Interviewer: The target is guanylate kinase from the Parcubacteria group.

Target sequence: MIAKIYRPFIITGPSAVGKSSLAKAILKKLKNFRPSTTYTTRPKRTKMSEDKIMHYVTRTEFKKLILNGKLLEWAEVYNNYYGTDAATLKRHLKKHHVLINIDVQGANLIRKKLANTVSIFILPDSLTFLARRLEQRGTPRRVKNIRLRTAAKEISQAPYFDYQIKNYNGRFEQTLARLLKIIKKEVK

Starting nanobody, numbered sequentially: QVQLQESGGGLVQAGGSLRLSCAASGSISGIDIMGWYRQAPGKLRELVAAIDRDGDTNYADSVKGRFTISRDNAKNTVYLQMNSLKAEDTAVYYCNAIEFGRYDDIDYWGQGTQVTVSS

Structure prediction before any mutation:
Amino acid sequence: MIAKIYRPFIITGPSAVGKSSLAKAILKKLKNFRPSTTYTTRPKRTKMSEDKIMHYVTRTEFKKLILNGKLLEWAEVYNNYYGTDAATLKRHLKKHHVLINIDVQGANLIRKKLANTVSIFILPDSLTFLARRLEQRGTPRRVKNIRLRTAAKEISQAPYFDYQIKNYNGRFEQTLARLLKIIKKEVK
Amino acid sequence: QVQLQESGGGLVQAGGSLRLSCAASGSISGIDIMGWYRQAPGKLRELVAAIDRDGDTNYADSVKGRFTISRDNAKNTVYLQMNSLKAEDTAVYYCNAIEFGRYDDIDYWGQGTQVTVSS
């Protein structure tokens, strides 16, 4: 009997394209998938949906995780450290496909370190739509421009990923259906 | 948990001034944008002013020249100085804070403070 090969599936894209909502919906529908887990220095919040995939640690503890090789990748994003738990990922891949919801920087690092990945880039409706969302939130001009330049740079990397899917505003279920089709194709 | 506590609202005569403040407390790693929104009865909530960590600001056209937003990053506190108040400024004023993250931004909202401008 040929052993089943379990794969890391990477969902990535610019901030605010709905990656986390799409990832949650996928995990709800595909019971043989497990999420990756994250170590972070970010304080724990009262919203509990993320607590099962987050390990909250101090900066000192995070440095120890780096030195001991416990993180598959890590980054400082804004004022906090985040890192992907390598041991849990490896353990899950023995019996499950793993869904990795991560930013573009982290996705690139993981693709270099893991074999047999399937990487899916979620594109926003448009940069103009992202700009309008930032304006509607009252985002001051300097921060808005930085966020848009970052998004543009990240979007320019989309062709290097295995799949690109645009998440049109108001079409979450259509985007989810396209994602599930890709995943089912790649698990065969 | 992050909590936002507004203060400084109340009743004021037209042409008068009020200073709102809002302190963020709890498990905070850092707040990237703080701001004020307002909602009058029967109207949608609208932006009043916002300020980032570096002091860059954004004002609604209706308040430019009359309102000034400022923040104290060490105290995680935002202030709104409201001068030359008009009846149209009557609303509940909500403090807002936004924390950027690797995956999603997190919005926090205060419970609101009433500002009433009498003619």
């Amino acid at each position: 009997m040929i052993a089943k090969i379990y794969r890391p599936f990477i969902i990535t894209g610019p901030s605010a394209v709905g990656k986390s909502s799409l990832a949650k919906a996928i995990l709800k529908k595909l019971k043989n998938f497990r999420p990756s887990t994250t170590y972070t220095t970010r304080p724990k919040r009262t919203k509990m949906s993320e607590d099962k995939i987050m390990h909250y640690v101090t900066r000192t503890e995070f440095k120890k995780l780096i030195l001991n090789g416990k993180l598959l990748e890590w980054a400082e994003v804004y004022n906090n450290y985040y890192g992907t738990d390598a041991a849990t990922l490896k353990r899950h891949l023995k019996k499950h496909h793993v869904l990795i919801n991560i930013d573009v920087q982290g996705a690139n690092l993981i693709r270099k370190k893991l074999a047999n990945t399937v990487s899916i880039f979620i594109l926003p409706d448009s940069l103009t739509f992202l700009a309008r969302r930032l304006e509607q939130r009252g985002t001051p001009r300097r921060v808005k421009n930085i966020r848009l330049r970052t998004a543009a740079k990240e979007i320019s990397q989309a062709p290097y990923f295995d799949y690109q899917i645009k998440n049109y505003n108001g079409r979450f279920e259509q985007t989810l259906a396209r994602l599930l089709k890709i995943i089912k194709k790649e698990v065969k | 948990q992050v909590q936002l506590q507004e203060s400084g609202g109340g009743l004021v005569q037209a042409g008068g001034s009020l200073r709102l403040s809002c302190a963020a407390s709890g498990s905070i790693s850092g707040i990237d944008i703080m701001g004020w929104y307002r909602q009058a009865p029967g109207k949608l909530r609208e932006l009043v002013a916002a300020i980032d960590r570096d002091g860059d600001t954004n004002y609604a056209d209706s308040v430019k020249g009359r309102f000034t937003i400022s923040r104290d990053n060490a105290k995680n506190t935002v202030y709104l100085q409201m001068n030359s108040l008009k009846a149209e400024d009557t609303a509940v004023y909500y403090c807002n804070a936004i924390e950027f993250g690797r995956y999603d931004d997190i919005d926090y909202w205060g419970q609101g403070t009433q500002v009433t401008v009498s003619s």

Designer: All structures and binding effects here are computed estimates, untested by experiment.

Interviewer: The first round makes Ser29Glu in CDR1 and Phe100Glu in CDR3. The serine meets target Pro43 and Asn80, while the phenylalanine rests against target Tyr78, Val143 and Arg147. Stronger binder or weaker?

Designer: Weaker, as predicted. Glu29 only grazes target Asn79, and Glu100 keeps just Tyr78. Losing a hydrogen bond and a broad nonpolar surface could both matter. The starting design remains the current lead.

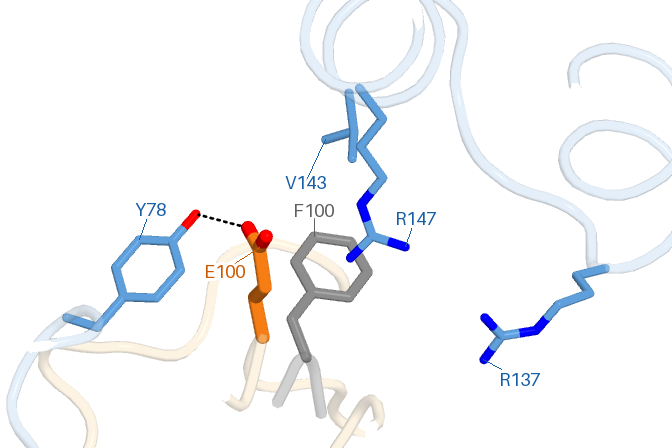
Phe100Glu near target Tyr78, Val143 and Arg147, with the old side chain gray, the new one orange and target residues blue. Only one of the repeated predictions is pictured each time, with dashes for its possible hydrogen bonds; the description keeps to bonds found in a majority of the models.

Interviewer: Next come Ile33Leu and Ile98Gln. Ile33 lies against target Thr139 and Pro140, and Ile98 against target Arg137. What happens to binding?

Designer: Predicted binding increases, and both changes enter the current lead. Leu33 covers target Gly138 and Pro140, while Gln98 hydrogen-bonds to Arg137's backbone and side chain. Those bonds plausibly help, though neither change is assessed alone.

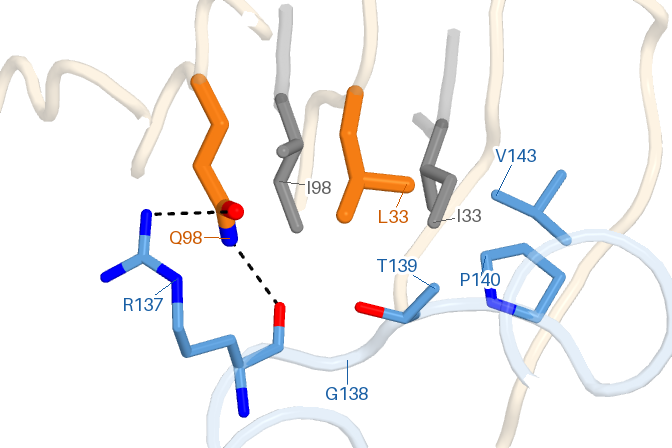
Ile33Leu and Ile98Gln beside target Arg137 through Pro140.

Interviewer: Is Asn58Arg, in CDR2, an upgrade? The asparagine hydrogen-bonds to the backbone of target Gly138.

Designer: No, a predicted downgrade. Arginine lies against target Gly138 and Pro140 without that bond, which probably suits a short polar side chain better.

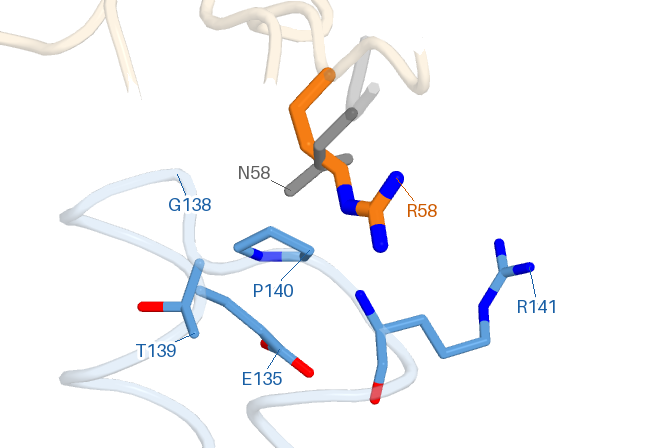
Asn58Arg near target Gly138 and Pro140.

Interviewer: Binder Tyr103 hydrogen-bonds to target Thr38 and touches target Met54, Tyr82, Asn101 and Ile102. Binder Tyr108 hydrogen-bonds to target Arg45. Do Tyr103Leu and Tyr108Pro hold the target more firmly?

Designer: No, far less firmly in the prediction, with no dependable bound arrangement. Both hydroxyls disappear, and proline may distort the base of CDR3, but this round cannot separate the causes.

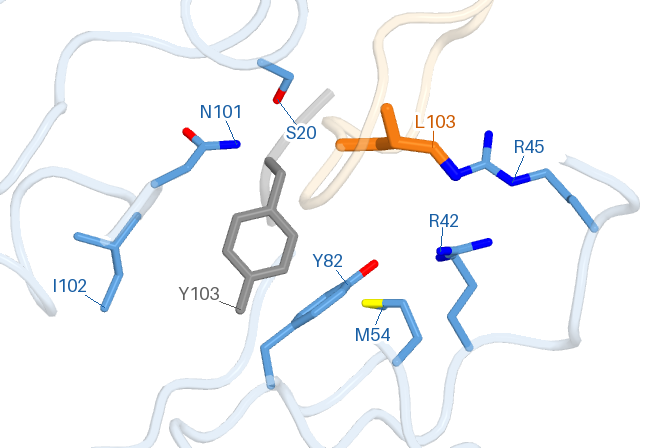
Tyr103Leu near target Met54, Tyr82, Asn101 and Ile102.

Interviewer: Take Leu33Tyr with Asp104Thr. The leucine covers target Gly138 and Pro140, and the aspartate hydrogen-bonds to target Ser20. Stronger or weaker than the current lead?

Designer: Predicted to be much weaker, and the complex is too uncertain to read contacts from. Tyrosine may crowd the target loop, or threonine may be a poorer partner for Ser20.

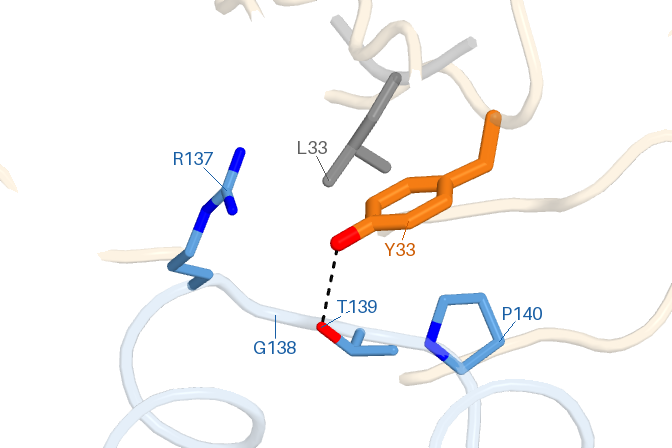
Leu33Tyr beside target Gly138 and Pro140.

Interviewer: Binder Asp105 forms a salt bridge with target Arg147. What does Asp105Leu do to binding?

Designer: Expected binding drops sharply, and no reliable placement emerges. Leucine cannot pair with arginine's positive charge, so that bridge looks important.

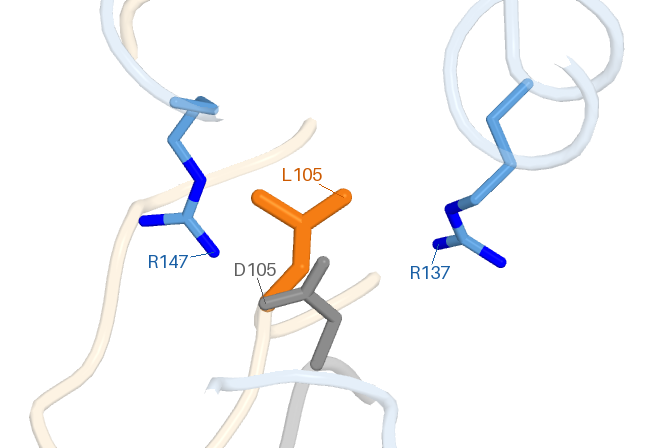
Asp105Leu near target Arg137 and Arg147.

Interviewer: Binder Arg102 forms salt bridges with target Glu73 and Asp103, amid target Val77, Tyr82 and Ile102. Its neighbor Tyr103 bonds to target Thr38. Are Arg102Asn and Tyr103His an upgrade?

Designer: No, a large predicted downgrade. Asn102 retains only target Val77 and Tyr82, while His103 trades the Thr38 bond for one to the backbone of target Asn101. I suspect the lost salt bridges, though histidine may contribute.

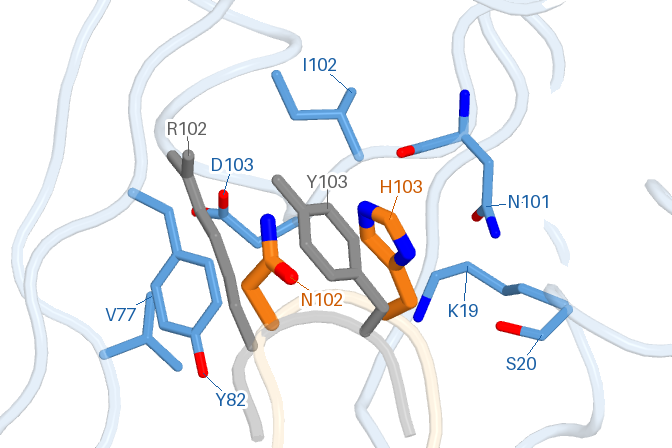
Arg102Asn and Tyr103His near target Val77, Tyr82, Asn101 and Asp103.

Interviewer: Back to Leu33, against target Gly138 and Pro140. Does Leu33His give a firmer hold?

Designer: No, the modeled hold is far looser. Histidine still touches target Thr139 and Pro140, so contacts alone don't explain it. Together with the tyrosine variant, it suggests this spot prefers an aliphatic side chain to a polar ring.

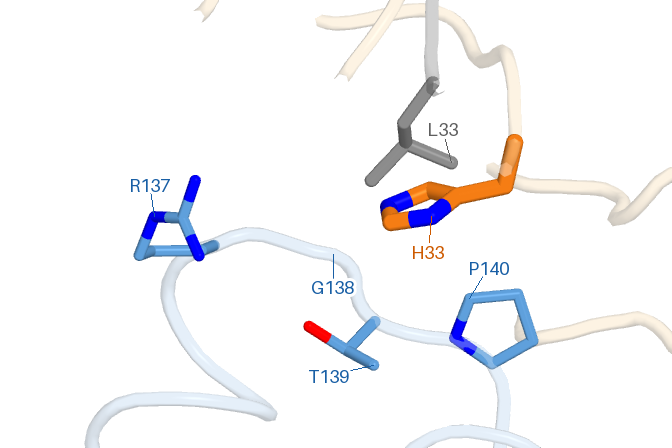
Leu33His beside target Gly138, Thr139 and Pro140.

Interviewer: Arg53 in CDR2 just brushes target Asn79. Is Arg53Ile stronger or weaker?

Designer: Neither; predicted binding is about equivalent. Isoleucine makes no lasting contact, so this position seems peripheral. The current lead keeps arginine.

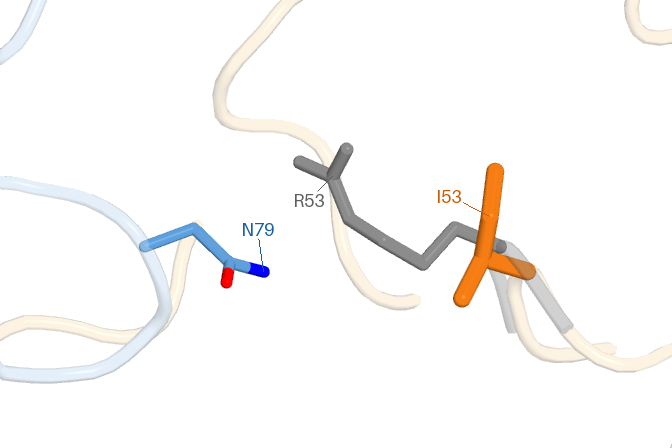
Arg53Ile near target Asn79.

Interviewer: Now Asp56Trp and Asp105Tyr. Asp56 touches target Pro140 and pairs with target Arg142, while Asp105 pairs with target Arg147. How does binding respond?

Designer: It falls steeply in the prediction, leaving no trustworthy complex. Bulky rings replace two acids facing arginines. That fits the Asp105Leu result, but leaves Asp56's own importance unresolved.

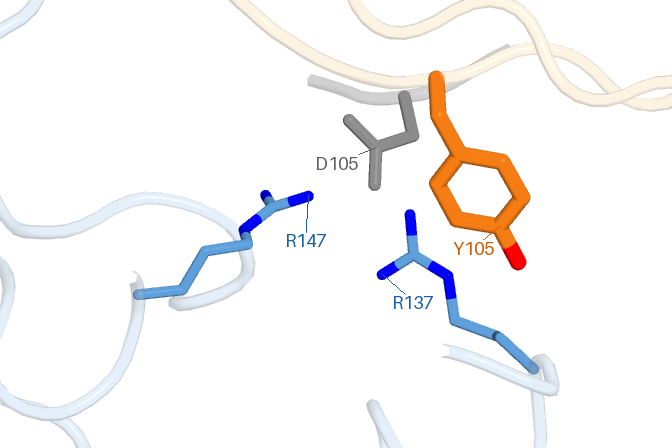
Asp105Tyr near target Arg137 and Arg147.

Interviewer: Is Tyr103Leu alone an upgrade? It replaces the tyrosine that bonds to target Thr38 and touches target Met54, Tyr82, Asn101 and Ile102.

Designer: No, more of a predicted sidegrade, so tyrosine stays. Leucine keeps target Asn101 and Ile102, and its backbone hydrogen-bonds to target Ser15. The Thr38 bond appears dispensable, which points to Tyr108Pro, alone or in combination, as the earlier problem.

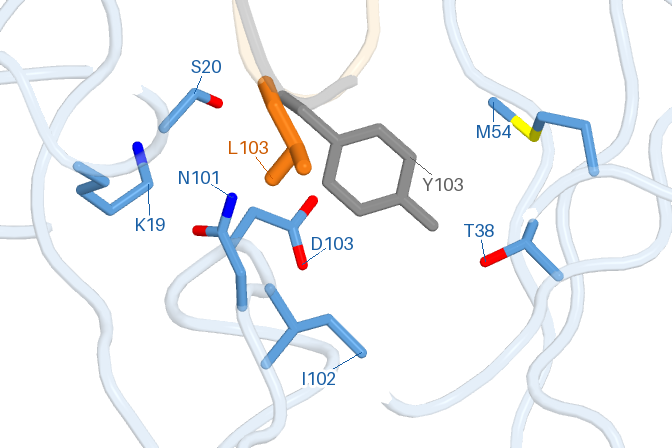
Tyr103Leu near target Thr38, Met54, Asn101 and Ile102.

Interviewer: Pair Tyr103Leu with Tyr108Trp, then, replacing the tyrosines bonded to target Thr38 and Arg45. Is the target held more firmly?

Designer: No, about as firmly by prediction, and the current lead stands. Leu103 touches target Asn101, Ile102 and Asp103. Trp108 lies against Arg45 without the hydrogen bond, so an aromatic face may be enough there.

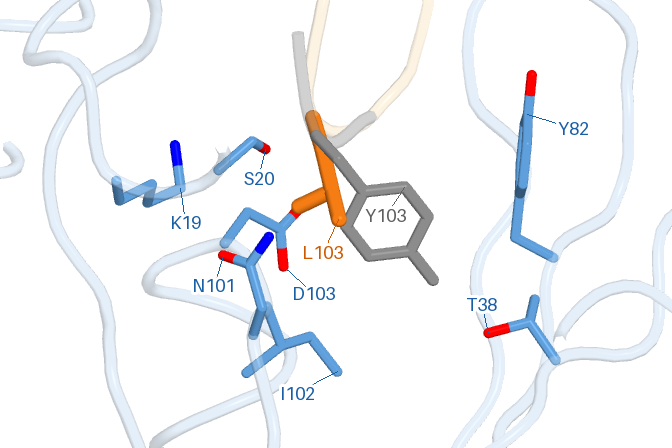
Tyr103Leu near target Asn101, Ile102 and Asp103.

Interviewer: Glu99 in CDR3 forms salt bridges with target Arg42 and Arg45. Does Glu99Leu make a stronger binder or a weaker one?

Designer: A stronger one, as modeled, and it becomes the current lead. Leucine settles against target Pro43, binder Val2 joins it, and binder Ile106 reaches target Arg42. This nonpolar packing may outweigh salt bridges, which can be worth little when water competes for the charges.

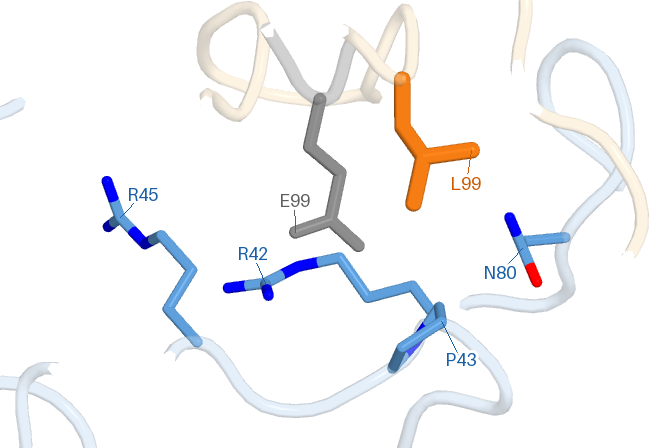
Glu99Leu near target Arg42, Pro43 and Arg45.

Interviewer: What happens with Arg53His and Arg102Leu? The first arginine skims target Asn79, and the second pairs with target Glu73 and Asp103.

Designer: Predicted binding decreases greatly. His53 has no steady partner. Leu102 touches target Val77, Tyr82 and Asp103 but forms no salt bridges. Since position 53 tolerates isoleucine, the missing charge at 102 is the likelier cause.

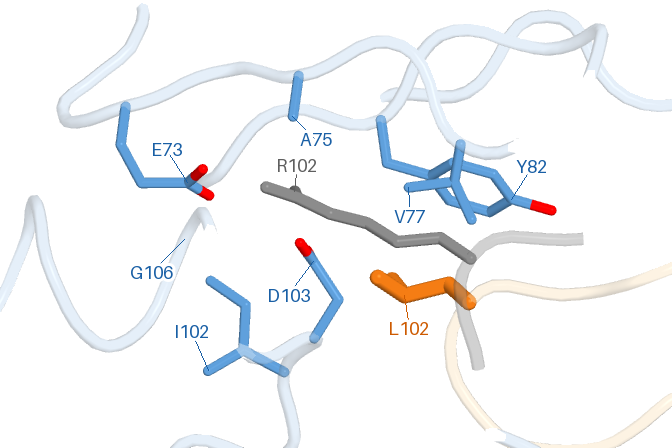
Arg102Leu among target Glu73, Val77, Tyr82 and Asp103.

Interviewer: In CDR2, Ala50 touches target Gly138 and Asp52 touches target Pro140. Are Ala50Thr and Asp52Ala an upgrade?

Designer: Yes, a predicted upgrade, and both join the current lead. Thr50 adds a hydrogen bond to Gly138's backbone, Ala52 only grazes the target, and binder Asp56 gains a bond to the backbone of target Arg142. The new bond or the removal of an unpaired acid could each help.

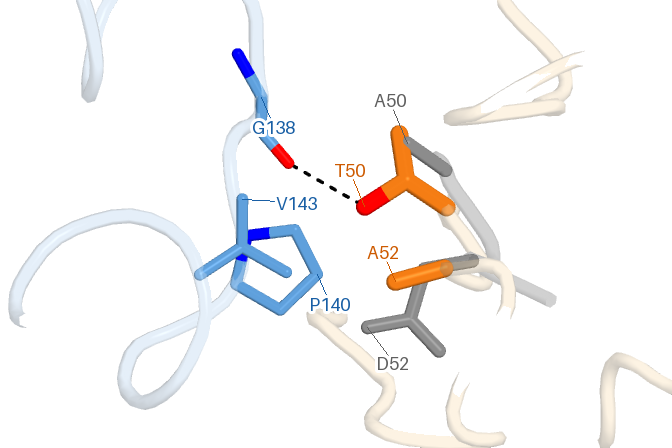
Ala50Thr and Asp52Ala beside target Gly138, Pro140 and Val143.

Interviewer: Asn58 bonds to target Gly138, and Arg102 pairs with target Glu73 and Asp103. Do Asn58Phe and Arg102Leu tighten the hold?

Designer: No, the predicted hold is much looser. Phe58 rests on target Gly138 and Pro140 without the hydrogen bond, and Leu102 again lacks both salt bridges. Either loss could hurt, and both echo earlier rounds.

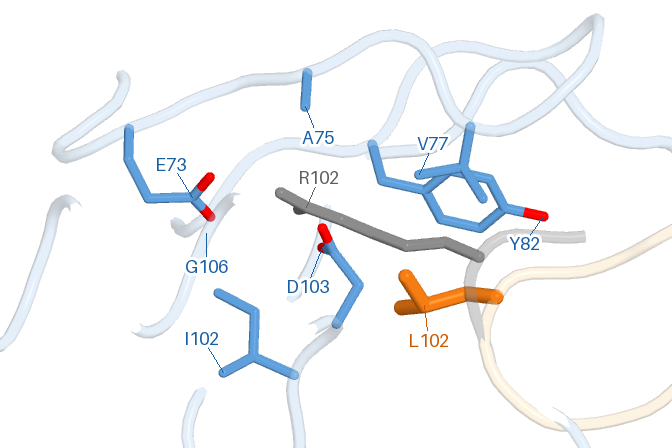
Arg102Leu near target Glu73, Val77, Tyr82 and Asp103.

Interviewer: Which design comes out best overall?

Designer: The one carrying Ile33Leu, Ala50Thr, Asp52Ala, Ile98Gln and Glu99Leu. It is predicted to bind far better than the start, with a confidently modeled interface.

Final sequence: QVQLQESGGGLVQAGGSLRLSCAASGSISGIDLMGWYRQAPGKLRELVATIARDGDTNYADSVKGRFTISRDNAKNTVYLQMNSLKAEDTAVYYCNAQLFGRYDDIDYWGQGTQVTVSS

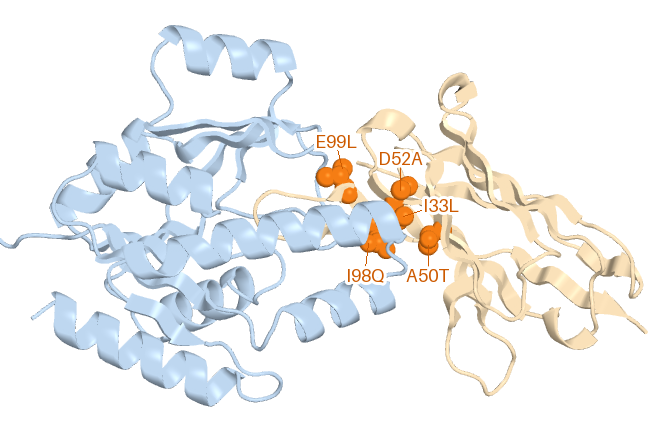
The final complex, with the target pale blue, the binder pale orange and side chains that differ from the start as orange spheres.

Interviewer: What does this target want from a binder?

Designer: The predictions favor two charged anchors in CDR3: Arg102, reaching target Glu73 and Asp103, and Asp105, facing target Arg147. Every variant replacing either fares far worse, though only Asp105 is changed alone.

Along target Arg137 through Pro140, they favor aliphatic Leu33 and neutral hydrogen-bonding residues at binder positions 50, 58 and 98. Binder Asp54 and Asp56 complement target Arg142, and Leu99 suits target Pro43 better than glutamate does. Binder positions 53 and 103 allow some freedom, and 108 accepts tyrosine or tryptophan.

They argue against neutralizing the anchors, putting polar rings at binder position 33 or long, bulky side chains at 58, and, less certainly, introducing proline at 108 or replacing Phe100 or Asp104.